# Replacements in a minibinder against a Desulfovibrionaceae DNA-binding protein

The target is a DNA-binding protein from Desulfovibrionaceae, possibly a single domain of it.

Target sequence: MDIRGPFHNQKNAAKYCGYSPSTFCKKLKGYKLPMAGPDLKRYPQSVLDAWMENPEAFRPQKRRARHKPVQVKV

Starting minibinder: SEEEDDDIADDNSIEALQQRYNHLQSILNQLEAQLAQGAGQMPEEEIRDLRRAIRIKRRILRKIRRKIRRLQS

A model of the two together, with the target as the first chain:
């Protein structure tokens, strides 16, 4: 995945996705987005777009990795 | 838990959905203007990012509009 700017703070990231900051925080619960910046507090625009397109790609793999040891046959 | 309706929307308030629609429409207009005016002067990767962002915004705007109409009916 190409991580490209602009790099948004939380307030601007929320606006970019069309949410208030509080709603954005709620929506982000349960997802793990690749962050940028020295404190990992910046949201790359490409990541925000990918998240909005397919949120499931950013869920932590709690269920698929640990549900059962099923071998992928191919 | 997973949402049942929208990919990342949990608000059933028409007011909040309309506000989100207006914000995203404004961002879409800016992205389209950037692409139209700067395509020959940008790195290829920025152009691809802009095109992807535009497509995603249009898709989300359609979903929001559909949900607003469902809540109004």
């Amino acid at each position: 995945m190409d991580i490209r700017g602009p790099f948004h703070n939380q307030k601007n990231a929320a606006k970019y996705c069309g949410y208030s900051p509080s709603t954005f925080c709620k929506k982000l619960k349960g997802y793990k987005l690749p962050m940028a910046g020295p404190d990992l507090k910046r949201y790359p625009q490409s990541v925000l777009d990918a998240w909005m397109e397919n949120p499931e790609a950013f869920r932590p793999q709690k269920r698929r990795a640990r549900h059962k040891p099923v071998q992928v046959k191919v | 838990s997973e949402e049942e309706d929208d990919d990342i929307a949990d608000d059933n308030s028409i007011e909040a959905l309309q506000q989100r629609y207006n914000h995203l429409q404004s961002i879409l207009n800016q992205l389209e203007a950037q692409l139209a005016q700067g395509a020959g002067q940008m790195p290829e990767e920025e152009i691809r990012d802009l095109r992807r962002a535009i497509r995603i915004k249009r898709r989300i705007l359609r979903k929001i509009r559909r949900k607003i109409r469902r809540l109004q009916s």

All structures and binding effects described here are computed, and none is measured.

## Round 1: I56W

I56W puts a large aromatic ring on the binder's second helix. The parent, meaning the best design so far, is the starting sequence. It has no reliable placement on the target, so I56 has no assignable partner.

It seems from the predictions that the I56W variant binds less strongly than the parent. It also lacks a settled position, so contacts cannot explain the loss. The parent is kept.

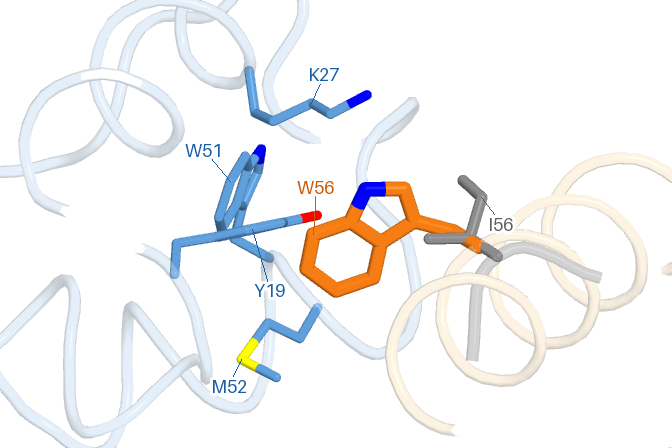
I56W near target Y19, K27, W51 and M52, with the old binder laid onto the new pose; the old side chain is gray, the new one orange and the target's residues blue. These views use one predicted model apiece and draw its polar contacts as dashes; only those that persist from model to model count as bonds in the text.

## Round 2: D49S

D49S exchanges an acid on the binder's second helix, with no known partner, for a small hydroxyl side chain.

The calculations indicate that D49S is roughly neutral toward complex formation. The placement stays uncertain, so removing this charge is not enough to define an interface. D49S is not adopted.

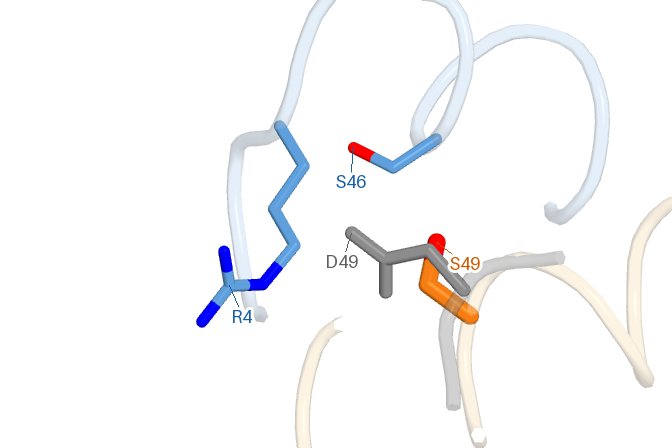
Binder replacement D49S with target R4 and S46.

## Round 3: E2Y+I56Y

Tyrosines replace binder E2, in the N-terminal loop, and I56, on the second helix. Neither original has established contacts.

Against the parent, the E2Y+I56Y variant loses on predicted affinity and is dropped. No dependable complex emerges, and the two effects cannot be separated.

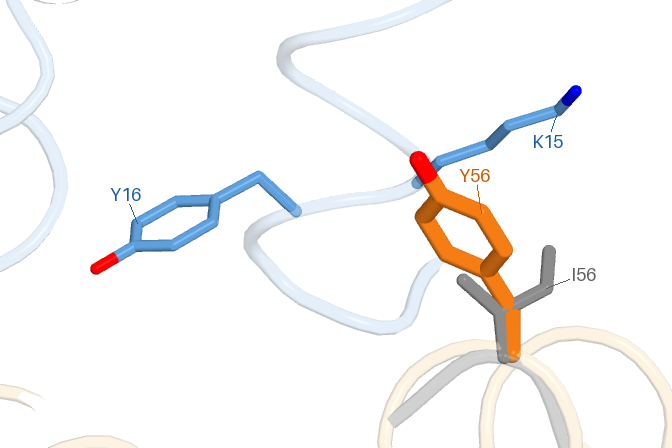
I56Y with target K15 and Y16, the old binder laid onto the new pose.

## Round 4: L24N+I27K+I56H

Three aliphatic binder residues become polar: L24 and I27 on the first helix, and I56 on the second. What they touch in the parent is undetermined.

L24N+I27K+I56H is predicted to be unfavorable for binding, and the parent stands. The variant has no trustworthy orientation. Loss of nonpolar surface may contribute, but that is an inference from chemistry alone.

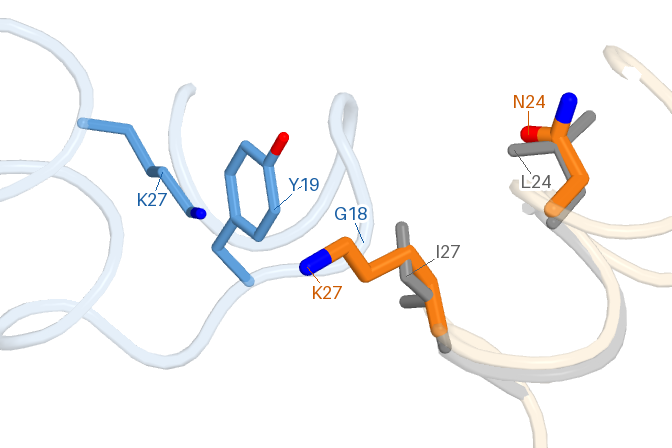
Binder L24N and I27K with target G18, Y19 and K27, the old binder laid onto the new pose.

## Round 5: E2D+E46Q+K57I

E2D shortens an acid in the binder's loop, while E46Q and K57I remove opposite charges from its second helix. None of the old residues has a defined partner.

The modelled variant appears to bind less strongly than the parent and is set aside. Its docking remains unresolved, leaving no structural explanation.

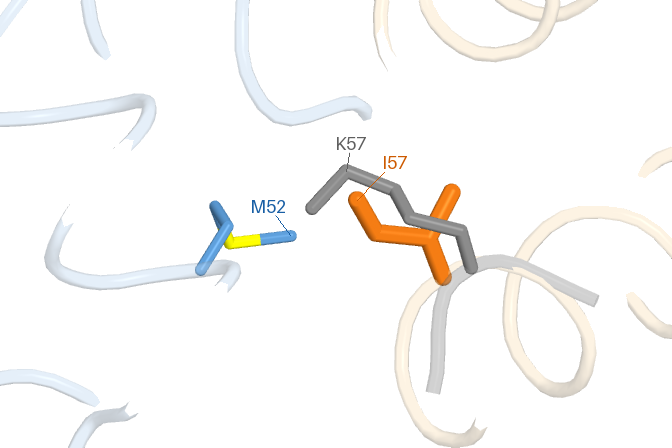
K57I with target M52, the old binder laid onto the new pose.

## Round 6: A9P+D11S+K57R

In the binder's loop, A9P restricts the backbone and D11S removes a charge. On the second helix, K57R keeps the positive charge but spreads it over a guanidinium group. The original contacts are unknown.

The calculations indicate that this combination disfavors complex formation. Nothing reliable can be said of the new contacts, and the parent is unchanged.

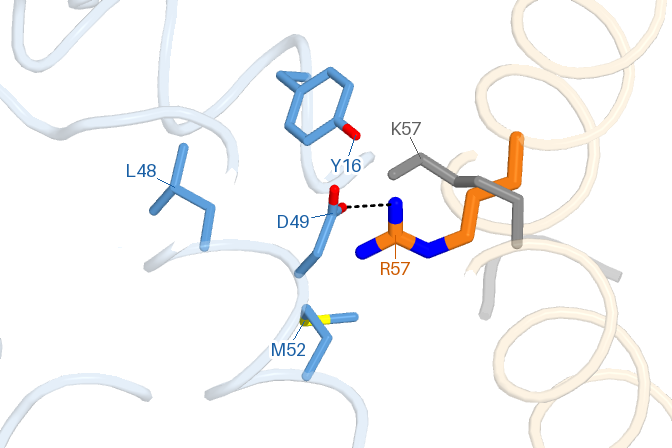
K57R with target Y16, L48, D49 and M52.

## Round 7: E46L

E46L turns a charged position on the binder's second helix into a hydrophobic one. E46 has no identifiable partner.

The E46L variant loses to the parent on computed affinity and is discarded. Leucine generally helps when it has a nonpolar surface to lie against, and no such pairing is established here.

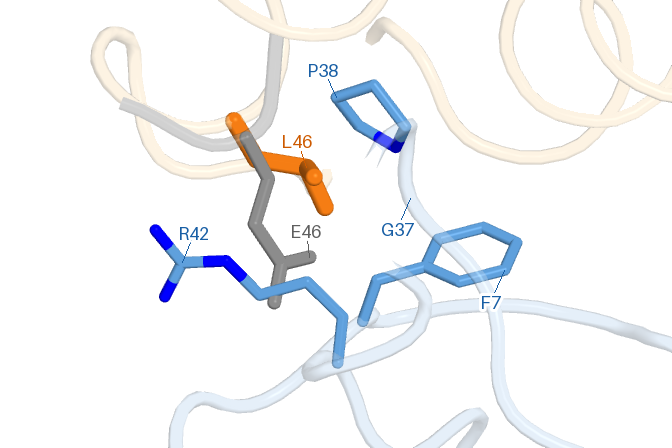
E46L with target F7, G37, P38 and R42, the old binder laid onto the new pose.

## Round 8: E45G+E46H

Adjacent glutamates on the binder's second helix, neither with assigned contacts, become glycine and histidine.

E45G+E46H is expected to be unfavorable for binding, so the parent remains. The complex is again ill defined. Glycine tends to weaken helices, but its share in this result is unknown.

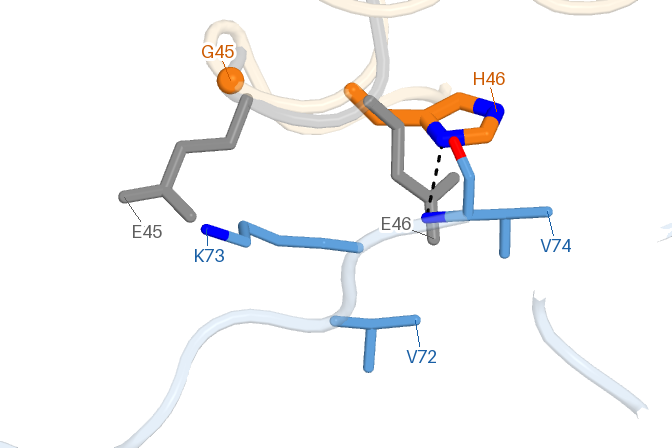
E45G and E46H with target V72, K73 and V74, the old binder laid onto the new pose.

## Round 9: I27E+K57Q+R59I

I27E adds an acid to the binder's first helix, and K57Q and R59I remove positive charges from the second. The parent offers no firm contacts for these positions.

It seems that the variant binds less strongly than the parent in the model. With no credible binding mode, the cause stays open, and none of these replacements is kept.

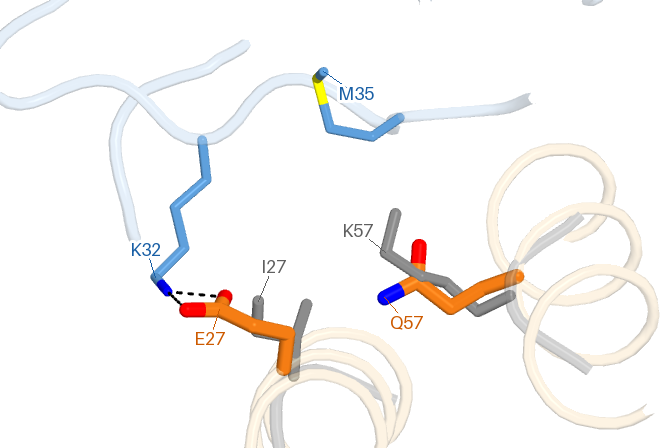
K57Q and I27E with target K32 and M35, the old binder laid onto the new pose.

## Round 10: D6A+H23N

D6A removes an acid from the binder's loop, and H23N exchanges a ring on the first helix for a compact amide. Neither old residue has a known partner.

The calculations indicate that D6A+H23N strongly favors complex formation, and the variant becomes the parent. The binder now takes a definite position. Its A6 rests against target P55, while its N23 lies on target G18 and hydrogen-bonds to that residue's backbone. Glycine leaves the main chain accessible, which plausibly suits a short polar partner. This round alone cannot divide the credit between the replacements.

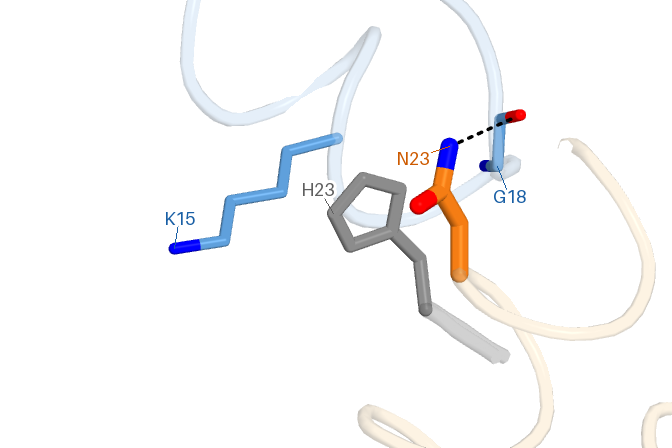
H23N with target K15 and G18.

## Round 11: R20K+L31I

R20K+L31I makes two conservative changes on the binder's first helix. R20 hydrogen-bonds to the backbone of target C17 and to Y19, and lies against G18 and Y19. Binder L31 contacts target Y16.

Against the parent, the variant loses heavily on predicted affinity and is dropped. The defined placement disappears. Lysine may be unable to reproduce arginine's spread of hydrogen bonds, or isoleucine's branching near the backbone may spoil the fit on Y16. Either or both could be responsible.

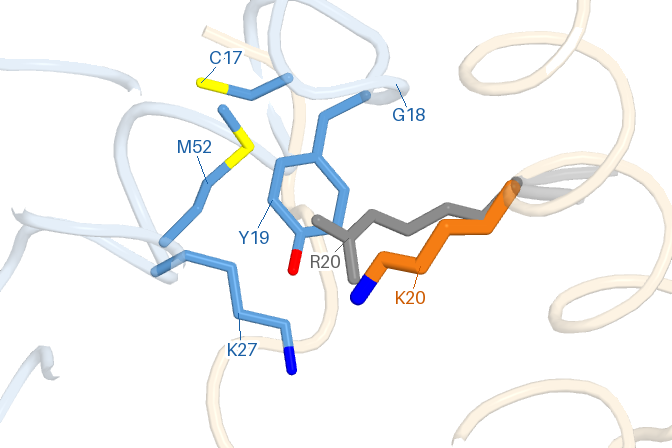
R20K with target C17, G18, Y19, K27 and M52, the variant laid onto the parent's pose.

## Round 12: L24Y+I56F

Aromatic rings replace an aliphatic residue on each binder helix. L24 sits against target C17 and G18, and I56 against target D49 and E53.

L24Y+I56F is predicted to be highly unfavorable for binding, and the parent is retained. The variant has no dependable orientation. The rings may be too bulky where the binder's helices approach the target closely, although neither is tested alone.

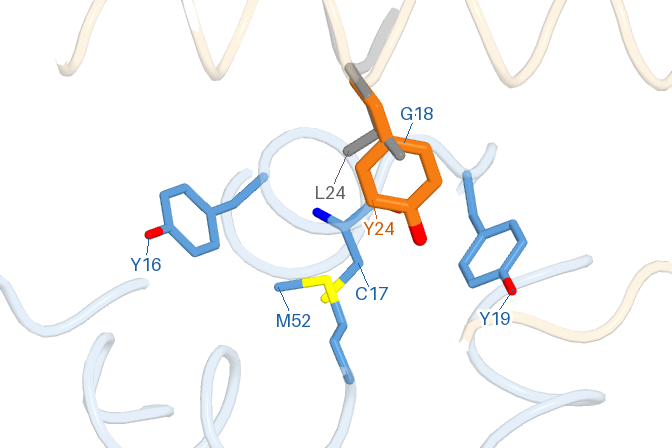
L24Y with target Y16, C17, G18, Y19 and M52, the variant laid onto the parent's pose.

## Round 13: D49N

D49N replaces an acid on the binder's second helix with an amide of similar size. Binder D49 forms a salt bridge with R4, in a target loop.

The D49N variant seems, by computation, to bind about as strongly as the parent. N49 only grazes target R4, and binder E45 comes near the like-charged target D2. The salt bridge appears dispensable, perhaps because water competes well for these charges. The parent keeps D49.

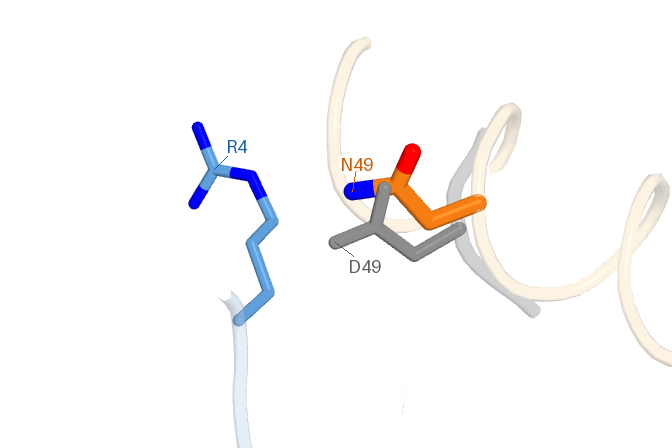
Binder replacement D49N with target R4.

## Round 14: D7G+D11E+K57H

In the binder's loop, D7 hydrogen-bonds through its backbone to target Y19, and D11 forms a salt bridge with target K27. On the second helix, K57 lies against and hydrogen-bonds to target Y16, and pairs with target D49. They become glycine, glutamate and histidine, respectively.

The calculations indicate that D7G+D11E+K57H favors complex formation, making it the new parent. G7 has no lasting contact. E11 keeps the salt bridge and also packs against target K27. H57 gives up the pairing with target D49, but stays on Y16 and hydrogen-bonds to its backbone. Glutamate's longer reach and histidine's backbone bond may outweigh the lost contacts, but the gain belongs to the set.

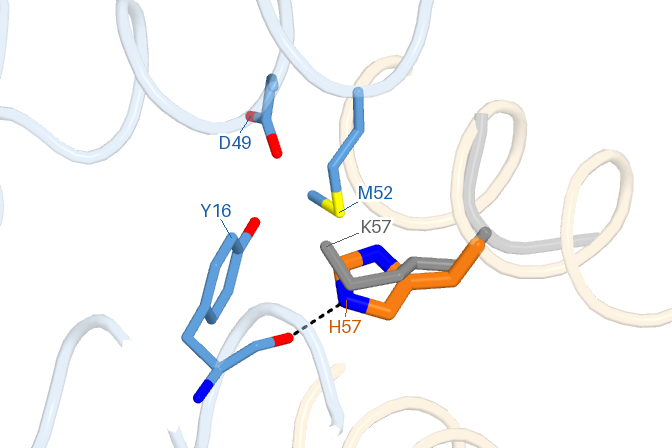
K57H with target Y16, D49 and M52.

## Round 15: D49N

D49N is now made in the updated parent, where binder D49 both rests against target R4 and forms a salt bridge with it.

Against this parent, the D49N variant wins on predicted affinity and is carried forward. N49 keeps the packing on R4 without the charge pair. Elsewhere, binder D10 gains a salt bridge with target K27, and binder E11 packs against and hydrogen-bonds to target Y19. Binder R52 loses its salt bridge with target E53.

Releasing the charge pair may let the binder settle with its loop better engaged. The same replacement is computed as neutral in round 13, so its value evidently depends on the surrounding sequence.

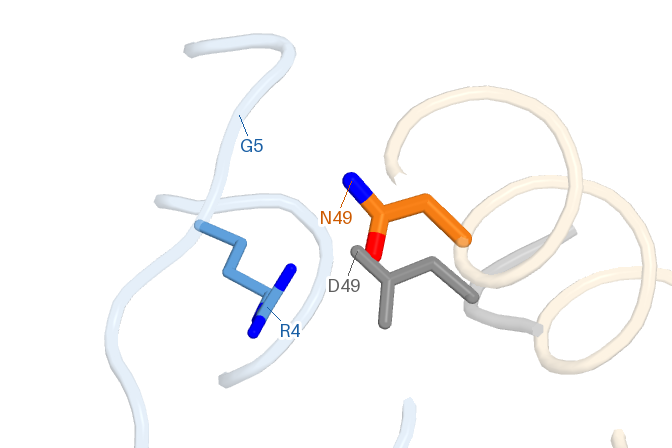
Binder replacement D49N with target R4 and G5.

## Round 16: A6D+N23H+A53T

Binder A6, in the loop, now only brushes target E53. N23, on the first helix, packs on and hydrogen-bonds to target G18. A53, on the second, lightly touches target Y16, Q45 and D49. A6D and N23H restore starting residues, while A53T adds a branched side chain.

The combination is predicted to be very unfavorable for binding and is discarded. The binder no longer holds a defined position. Charge repulsion near target E53, a lost bond to G18 and crowding around the threonine are all possible causes.

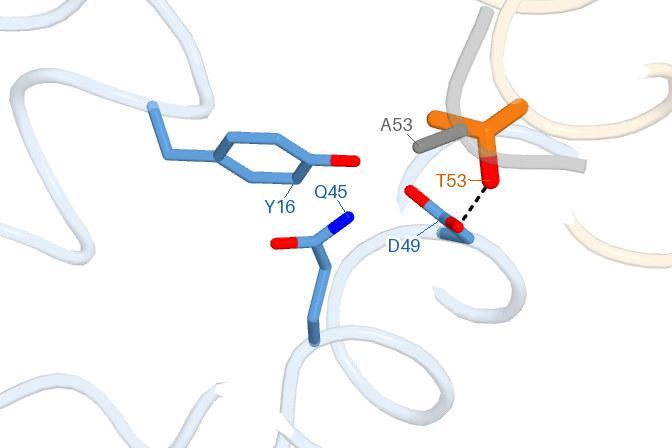
A53T with target Y16, Q45 and D49.

## Round 17: N23H

N23H is made alone on the binder's first helix, where N23 lies against target G18 and hydrogen-bonds to its backbone.

It seems from the predictions that the N23H variant binds far less strongly than the parent, which is kept. H23 still touches G18, but the hydrogen bond is gone, and binder E11 no longer packs on target Y19. Binder R52 regains its salt bridge with target E53 and loses its like-charge approach to R4, yet this does not compensate.

The ring probably cannot present a donor to the backbone as the amide does. This isolated change suggests that H23N supplies much of the gain in round 10.

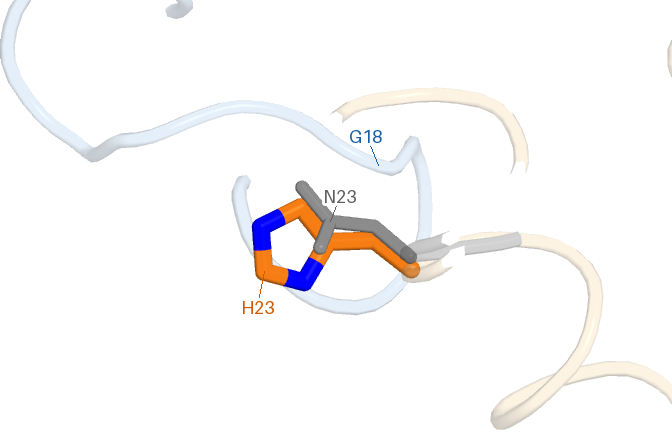
N23H with target G18.

## The resulting design

The best design is the round 15 variant, D6A+D7G+D11E+H23N+D49N+K57H. It has a confidently modelled interface and is predicted to bind far more strongly than the start.

Final minibinder: SEEEDAGIADENSIEALQQRYNNLQSILNQLEAQLAQGAGQMPEEEIRNLRRAIRIHRRILRKIRRKIRRLQS

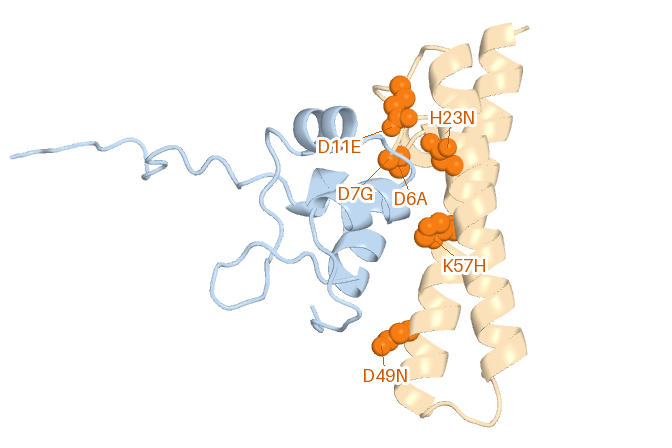
The whole final complex, with the target pale blue, the binder pale orange and side chains that differ from the start shown as orange spheres.

## What this target wants from a binder

The predictions favor close recognition of the target's K15 to Y19 segment, where a helix ends in a loop. The clearest preference is for asparagine over histidine at binder position 23, bonding to the G18 backbone. Around it, binder R20 hydrogen-bonds to target C17 and Y19, while aliphatic L24 and I27 cover K15 through G18. From the second helix, binder H57 meets target Y16 with both packing and a backbone bond.

Beside this patch, binder I56 and I60 supply aliphatic contact with target M52, and binder R59 pairs with target E53. The acidic binder residues D10 and E11 engage target K27, with E11 also reaching Y19. Near target R4, binder E45 provides the salt bridge, and a neutral amide at position 49 is favored in the final background. Binder R48 and R52 lie close to R4 despite sharing its charge, and neither is varied here.

The predictions argue most directly against histidine at binder position 23. They also discourage aromatic rings at 24 and 56 and the conservative pair R20K+L31I, though that evidence comes from combined replacements or uncertain placements. Overall, they favor well-fitted hydrogen bonds to the target's backbone and aliphatic packing over added bulk or the preservation of every salt bridge.